Biochemist: A loop phenylalanine, flanked by leucine and methionine, stands out at this site on our target, a DUF4468 domain-containing protein from Bacteroidota.

The target sequence is: MKKLFAVCLFTLFSINTFGQSIVKDSISQKYEASEIIALDGLKADVIFTKAKEWIVLNYKSAKDVIQLADKESLKIIAKGNFRSTLFMKEGFISHTLVLDFKDGKMRYTYSNFSYYSSGSGNMDFESKSLGFKKSIFKSTEKDIKTSIDELKIYILQNTNKKSDW

The starting minibinder, 87 residues long, is: SSEEEEDEMEDLLAQVDEQGSFVISAVQAGEVTREEARETERLLNFFIRAVRRLIRFFRGHPFLRFLLEEFLQLLKEARRRVRRLMQ

Predicted complex (target, then binder):
């Protein structure tokens, strides 16, 4: 009885974790993943500063580019890459990340997805020849969740951290 | 329907990628015992057949076909190693 109840609760929580699906925008016909993250009690410029720090620390590979980090508009734009291995072939999912900030919240928007591997070249997620969308979208959604969870933790931990120097 | 068949093939792609890669990695790392070799060969035979089916179905997709052809060779190499364990 208690084991069945625990399974039911786990199933309900699993349903609630579907927050950042990759969805094709009906107007632009481009795939996007976007969500507003609540950060209650934090001012927008504090969130921006911590997010910029995290971006600098994490978007530093040779293929990553910080395109904009503007405190006046409270916006960060970066090109990044997720490592994605498909059929044991190393590849990369390139993307554009946009972060927008307001008091108590942050919005992320991932877009401009493309898959690359040695020998195969690049293929945009919008390509009709992309014959493995379920696998690559699932991998990308997992990477987004992991990355955003780390960003959220970084913001929350570092705003509560007391300086010892 | 054609849409249902495409969904089934994409599900098979994901299964082959995840489970096939796990088996190949175990073989390459020397983690397959002589007692496990027969069952491991049966799994590799299943994945080899599945990849050949996927290559036929996705024959109009040179990008995906390239990835699947390379993966097929890894499966065949793993099967050769497993067969040697049984000799």
């Amino acid at each position: 009885m208690k084991k069945l109840f625990a399974v039911c609760l786990f199933t309900l929580f699993s349903i609630n974790t579907f927050g950042q699906s990759i969805v094709k925008d009906s107007i632009s016909q481009k795939y996007e993943a976007s969500e507003i993250i609540a950060l209650d009690g934090l001012k927008a410029d504090v969130i921006f500063t911590k997010a910029k720090e995290w971006i600098v620390l994490n978007y530093k590979s040779a293929k990553d580019v910080i395109q904009l980090a503007d405190k006046e508009s409270l916006k960060i734009i970066a090109k990044g890459n997720f490592r994605s291995t498909l059929f044991m072939k190393e590849g990369f999912i390139s993307h554009t990340l946009v972060l927008d900030f307001k008091d108590g919240k942050m919005r992320y928007t991932y877009s401009n997805f493309s898959y690359y591997s040695s020998g195969s070249g690049n293929m945009d997620f919008e390509s009709k020849s992309l014959g493995f969308k379920k696998s690559i979208f699932k991998s990308t959604e997992k990477d987004i969740k992991t990355s955003i969870d780390e960003l959220k933790i970084y913001i929350l931990q570092n705003t509560n951290k007391k300086s010892d120097w | 329907s054609s849409e249902e068949e495409e969904d089934e093939m994409e599900d098979l792609l994901a299964q082959v990628d995840e489970q096939g890669s796990f088996v190949i990695s175990a073989v390459q790392a020397g983690e397959v015992t002589r007692e496990e070799a027969r069952e491991t060969e049966r799994l590799l035979n299943f994945f080899i057949r599945a990849v050949r089916r996927l290559i036929r179905f996705f024959r109009g997709h040179p990008f995906l076909r390239f990835l699947l052809e390379e993966f097929l060779q890894l499966l065949k190499e793993a099967r050769r190693r497993v067969r040697r364990l049984m000799q």

How do they meet?

Structural biologist: Binder helices 1 and 3 cover that phenylalanine, F87, and also reach the target's M88, K89, F132 and K134. All structures and binding outcomes here are computed predictions, not measurements.

Biochemist: With L13→E/F63→A/L68→F in the binder, is binding tightened or loosened?

Structural biologist: Tightened, the prediction says. In helix 1, L13 lies against target F87 and F132; E13 gives up F87 but hydrogen-bonds to S135 and the K134 and S135 backbone. A carboxylate plausibly suits the exposed amides where that target helix begins. In helix 3, A63 keeps only target S120, and F68 still meets target F87. Credit is shared, and this trial's variant becomes the incumbent.

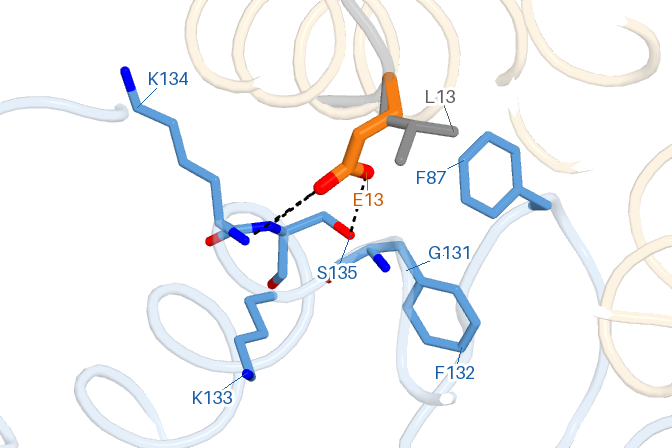
L13→E near target F132, K134 and S135, the old binder overlaid on the new pose, with the old side chain gray, the new orange and target residues blue. Here and below, any dashes link polar atoms that lie close in one sampled model; only those that persist from model to model count as bonds in the text.

Biochemist: Can you tell me whether A14→I/E39→D/A63→G improves or worsens binding?

Structural biologist: Worsens it greatly, as modelled. I14 loses target S135, G63 only grazes the target, and E13's hydrogen bonds to target K134 and S135 vanish. Branched isoleucine may displace its neighbour, while glycine may destabilise helix 3.

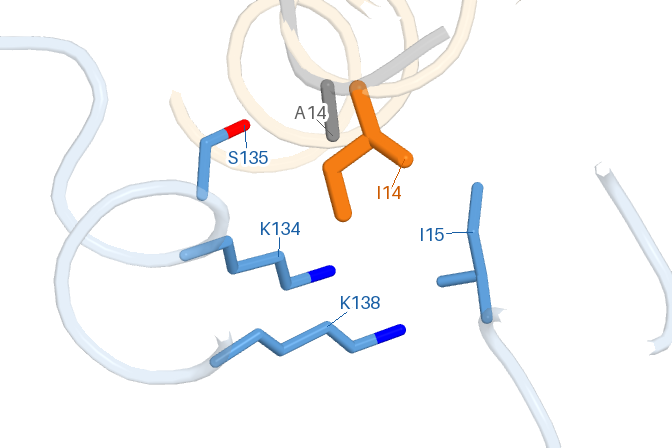
A14→I beside target K134, S135 and K138.

Biochemist: If the E13→L/E39→P/H61→F variant were made, would it lose grip?

Structural biologist: Yes, its predicted grip loosens. Leucine returns to target F87 but cannot make glutamate's hydrogen bonds. Loop residue F61 adds target K128 and G131, apparently without compensating, and proline may strain helix 2.

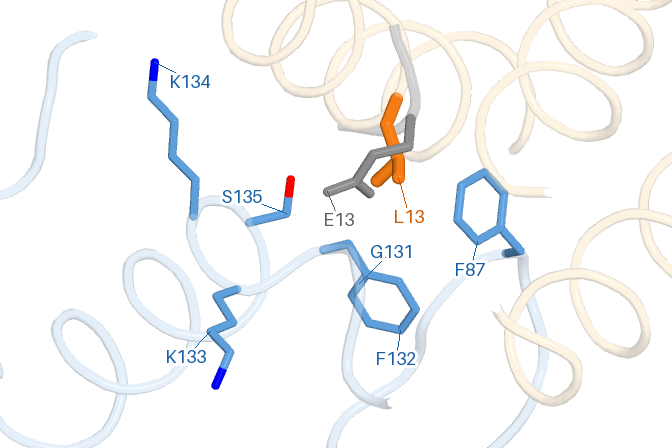
E13→L among target F87, F132, K134 and S135.

Biochemist: With F22→I/E36→D/F71→Q, is binding tightened or loosened?

Structural biologist: Sharply loosened in the prediction, with no reliable pose to inspect. In the incumbent, F22 touches target L4 and V7, and F71 covers target F87 and M88. Polar glutamine may suit that greasy patch poorly.

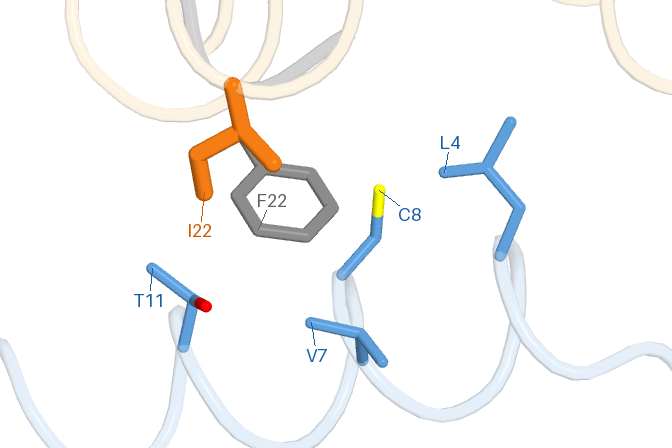
F22→I overlaid on the incumbent's pose, near target L4, V7 and C8.

Biochemist: Does E10→Q/L64→N improve or worsen binding?

Structural biologist: Improves predicted binding greatly. E10 hydrogen-bonds to the target backbone at K133 and K134, whereas Q10 does so at L130 and K133. In helix 3, N64 trades leucine's packing against target M123 and F132 for backbone hydrogen bonds at S129 and G131. Amides both donate and accept, which probably suits this loop. The pair enters the incumbent together.

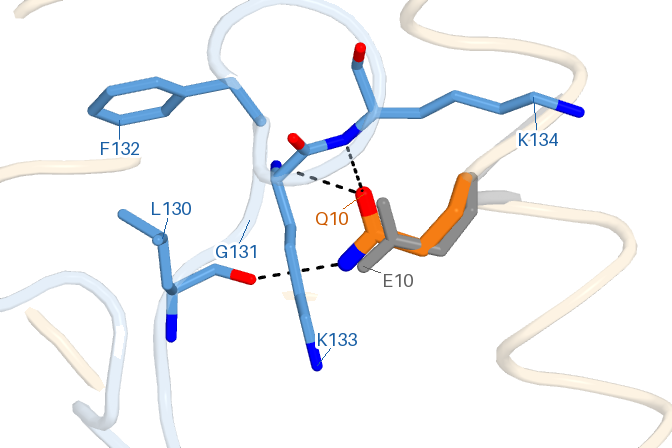
E10→Q beside target L130 through K134.

Biochemist: Would an A14→M/F46→A/R53→F variant lose grip?

Structural biologist: Yes, its modelled grip loosens. M14 extends to target K138, but binder Q10 loses its backbone hydrogen bonds. Positions 46 and 53, in helix 2, make no lasting target contact before or after.

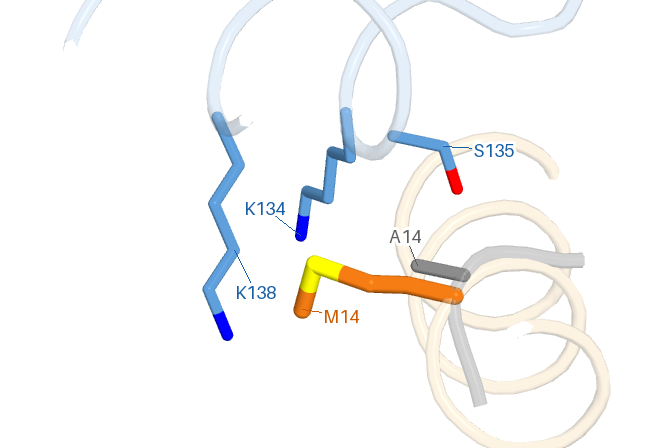
A14→M near target K134, S135 and K138.

Biochemist: And with just A14→M/R53→F, tightened or loosened?

Structural biologist: Much looser than the incumbent, by the look of the prediction. M14 still touches target K134, and Q10's bonds disappear again, perhaps through crowding. F46→A apparently softens the loss in the previous trial, though the contacts don't say why.

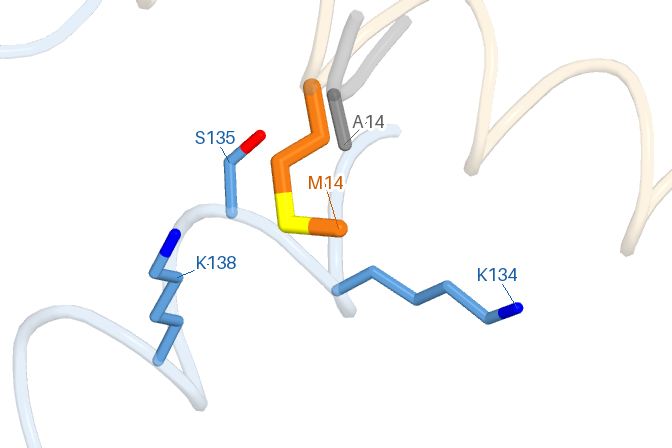
A14→M with target K134, S135 and K138.

Biochemist: Can you tell me whether D11→H/D17→V/E70→D improves or worsens binding?

Structural biologist: Worsens it, as computed. V17 still touches target F87 but cannot make aspartate's hydrogen bonds to that residue's backbone and to S135. H11 replaces a salt bridge to target K134 with a hydrogen bond, while D70 keeps the bridge to target K89. The polar losses seem the likelier cost.

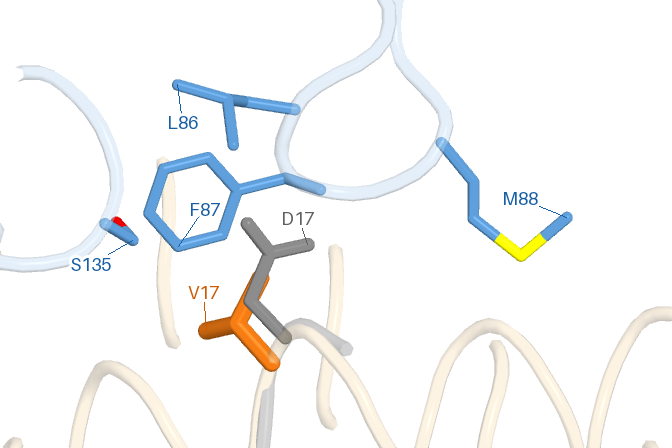
D17→V against target L86, F87 and S135.

Biochemist: If E13→Q/L43→Q/N64→L were made, would it lose grip?

Structural biologist: Yes, a large loss is predicted. Q13 bonds to the target backbone at G131 instead of K133 through S135, suggesting that glutamate's charge matters. However, L64 also swaps its hydrogen bonds for packing, so blame can't be assigned. Position 43 stays off the interface.

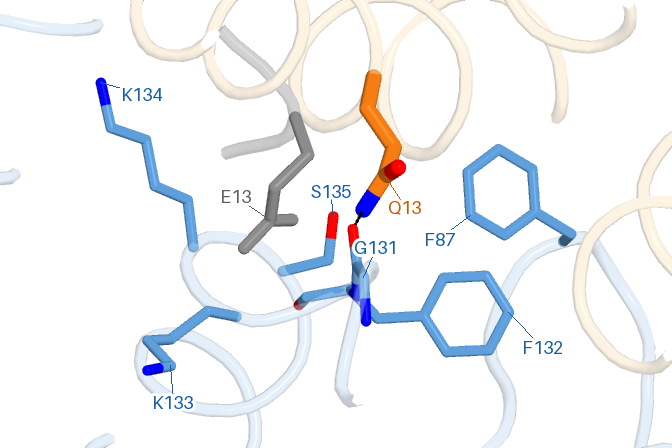
E13→Q near target F87 and G131 through S135.

Biochemist: With I24→V/F66→P, is binding tightened or loosened?

Structural biologist: Loosened, in the model. V24 keeps target M88 and P66 keeps target G119, but the hydrogen bonds from Q10 to target L130 and from D17 to target S135 go. Proline may distort helix 3 and shift the fit.

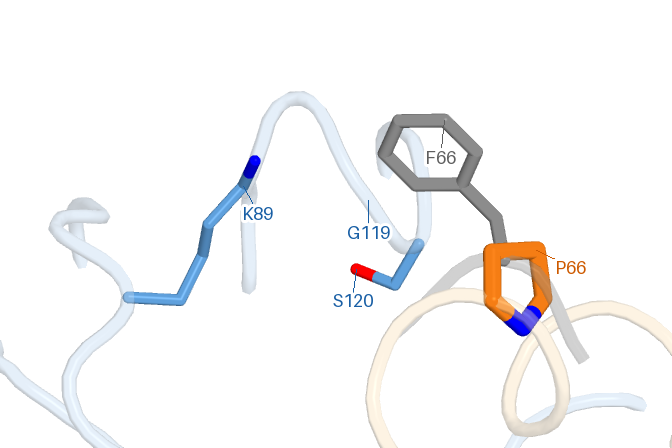
F66→P beside target K89, G119 and S120.

Biochemist: Does E18→I/L43→V improve or worsen binding?

Structural biologist: Neither; the prediction looks neutral. E18 only brushes target K138, and neither new residue holds a contact, so little seems at stake. The incumbent stays.

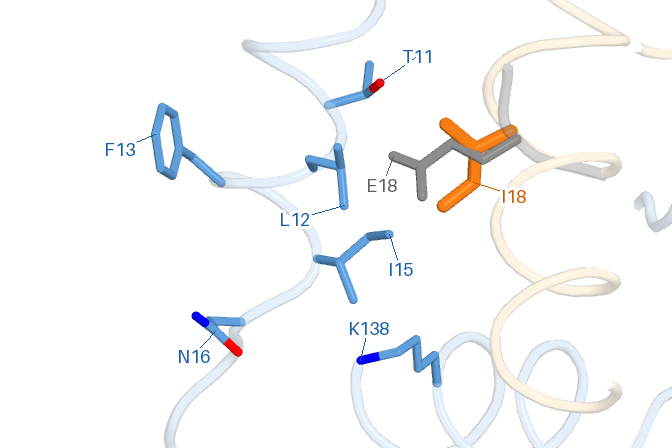
E18→I near target I15, N16 and K138.

Biochemist: Would Q10→E/E13→L/E36→N lose grip?

Structural biologist: Yes, its expected grip loosens greatly. E10 bonds to the target backbone at K134 rather than L130 and K133, L13 offers only packing, and N36 drifts from target M1. Dismantling the hydrogen-bond network is the probable cause.

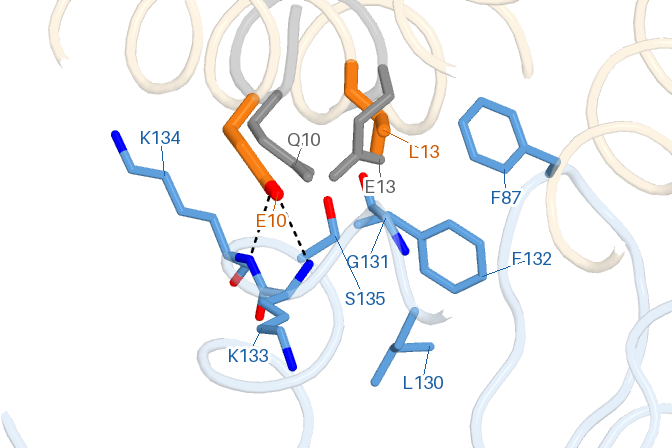
Q10→E/E13→L beside target F87 and L130 through S135.

Biochemist: With E13→R/F66→L, is binding tightened or loosened?

Structural biologist: Predicted to be far looser, and the binder can't be placed with confidence. Long, positive arginine probably fits badly where glutamate meets the backbone of target K133 through S135, although the change at 66, formerly against target G119, may contribute.

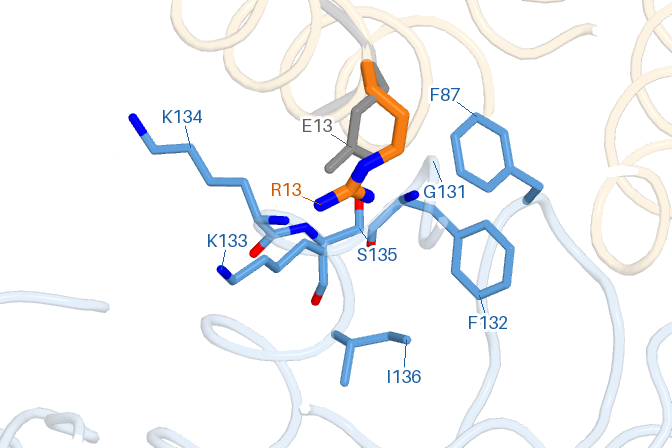
E13→R overlaid on the incumbent's pose, near target F132 through S135.

Biochemist: Can you tell me whether D11→E/S25→G/T40→V improves or worsens binding?

Structural biologist: Worsens it greatly, as modelled. E11 keeps the salt bridge to target K134, G25 loses only a glancing touch on target M88, and V40 stays clear. Elsewhere, Q10 loses its bond to target L130, and L67 leaves target F87. The changed residues' contacts explain little; glycine might weaken helix 1.

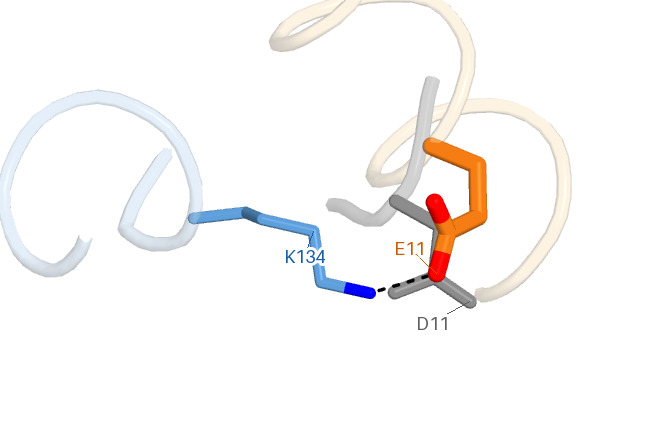
D11→E beside target K134.

Biochemist: If I24→V/L74→N were made, would it lose grip?

Structural biologist: No, its predicted grip stays about the same, and the incumbent stands. V24 still meets target M88, while N74 mostly gives up leucine's contact there. That tolerance points toward proline as the problem in the earlier I24→V trial.

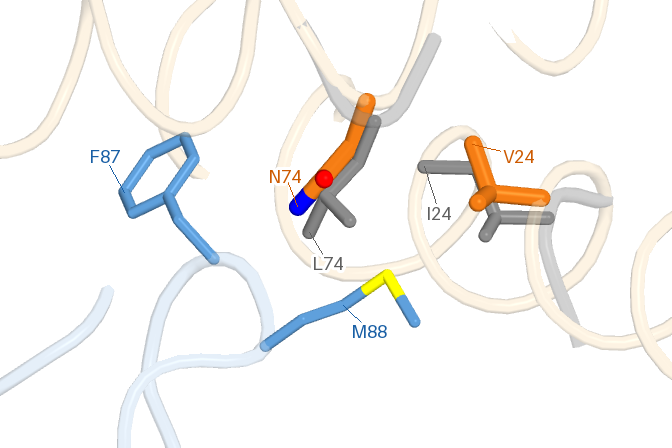
I24→V/L74→N around target F87 and M88.

Biochemist: Which design is best overall?

Structural biologist: The one carrying E10→Q/L13→E/F63→A/L64→N/L68→F, predicted to bind far better than the start: SSEEEEDEMQDLEAQVDEQGSFVISAVQAGEVTREEARETERLLNFFIRAVRRLIRFFRGHPANRFLFEEFLQLLKEARRRVRRLMQ

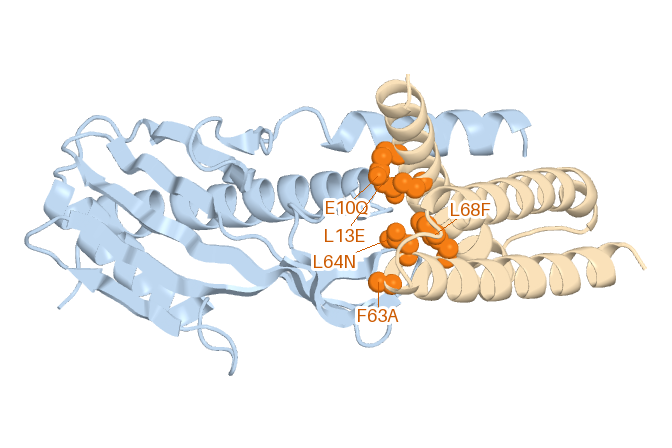
The final complex, with the target pale blue, the binder pale orange and side chains that differ from the start as orange spheres.

Biochemist: So what does this target want from a binder?

Structural biologist: The predictions favor polar side chains that hydrogen-bond to the target backbone from S129 to S135: glutamate at binder position 13, and amides at 10 and 64. They also favor aspartate at 17, linking target F87 and S135. Alongside, hydrophobic binder residues L67, F68 and F71 cover target F87, and acids at 11 and 70 pair with target K134 and K89. Binder positions 18, 24, 43 and 74 look more forgiving.

Variants with leucine, glutamine or arginine at 13, bulk at 14, a polar residue at 71, or glycine or proline within helices are all predicted to bind worse. Those changes come in groups, so each individual warning is an inference.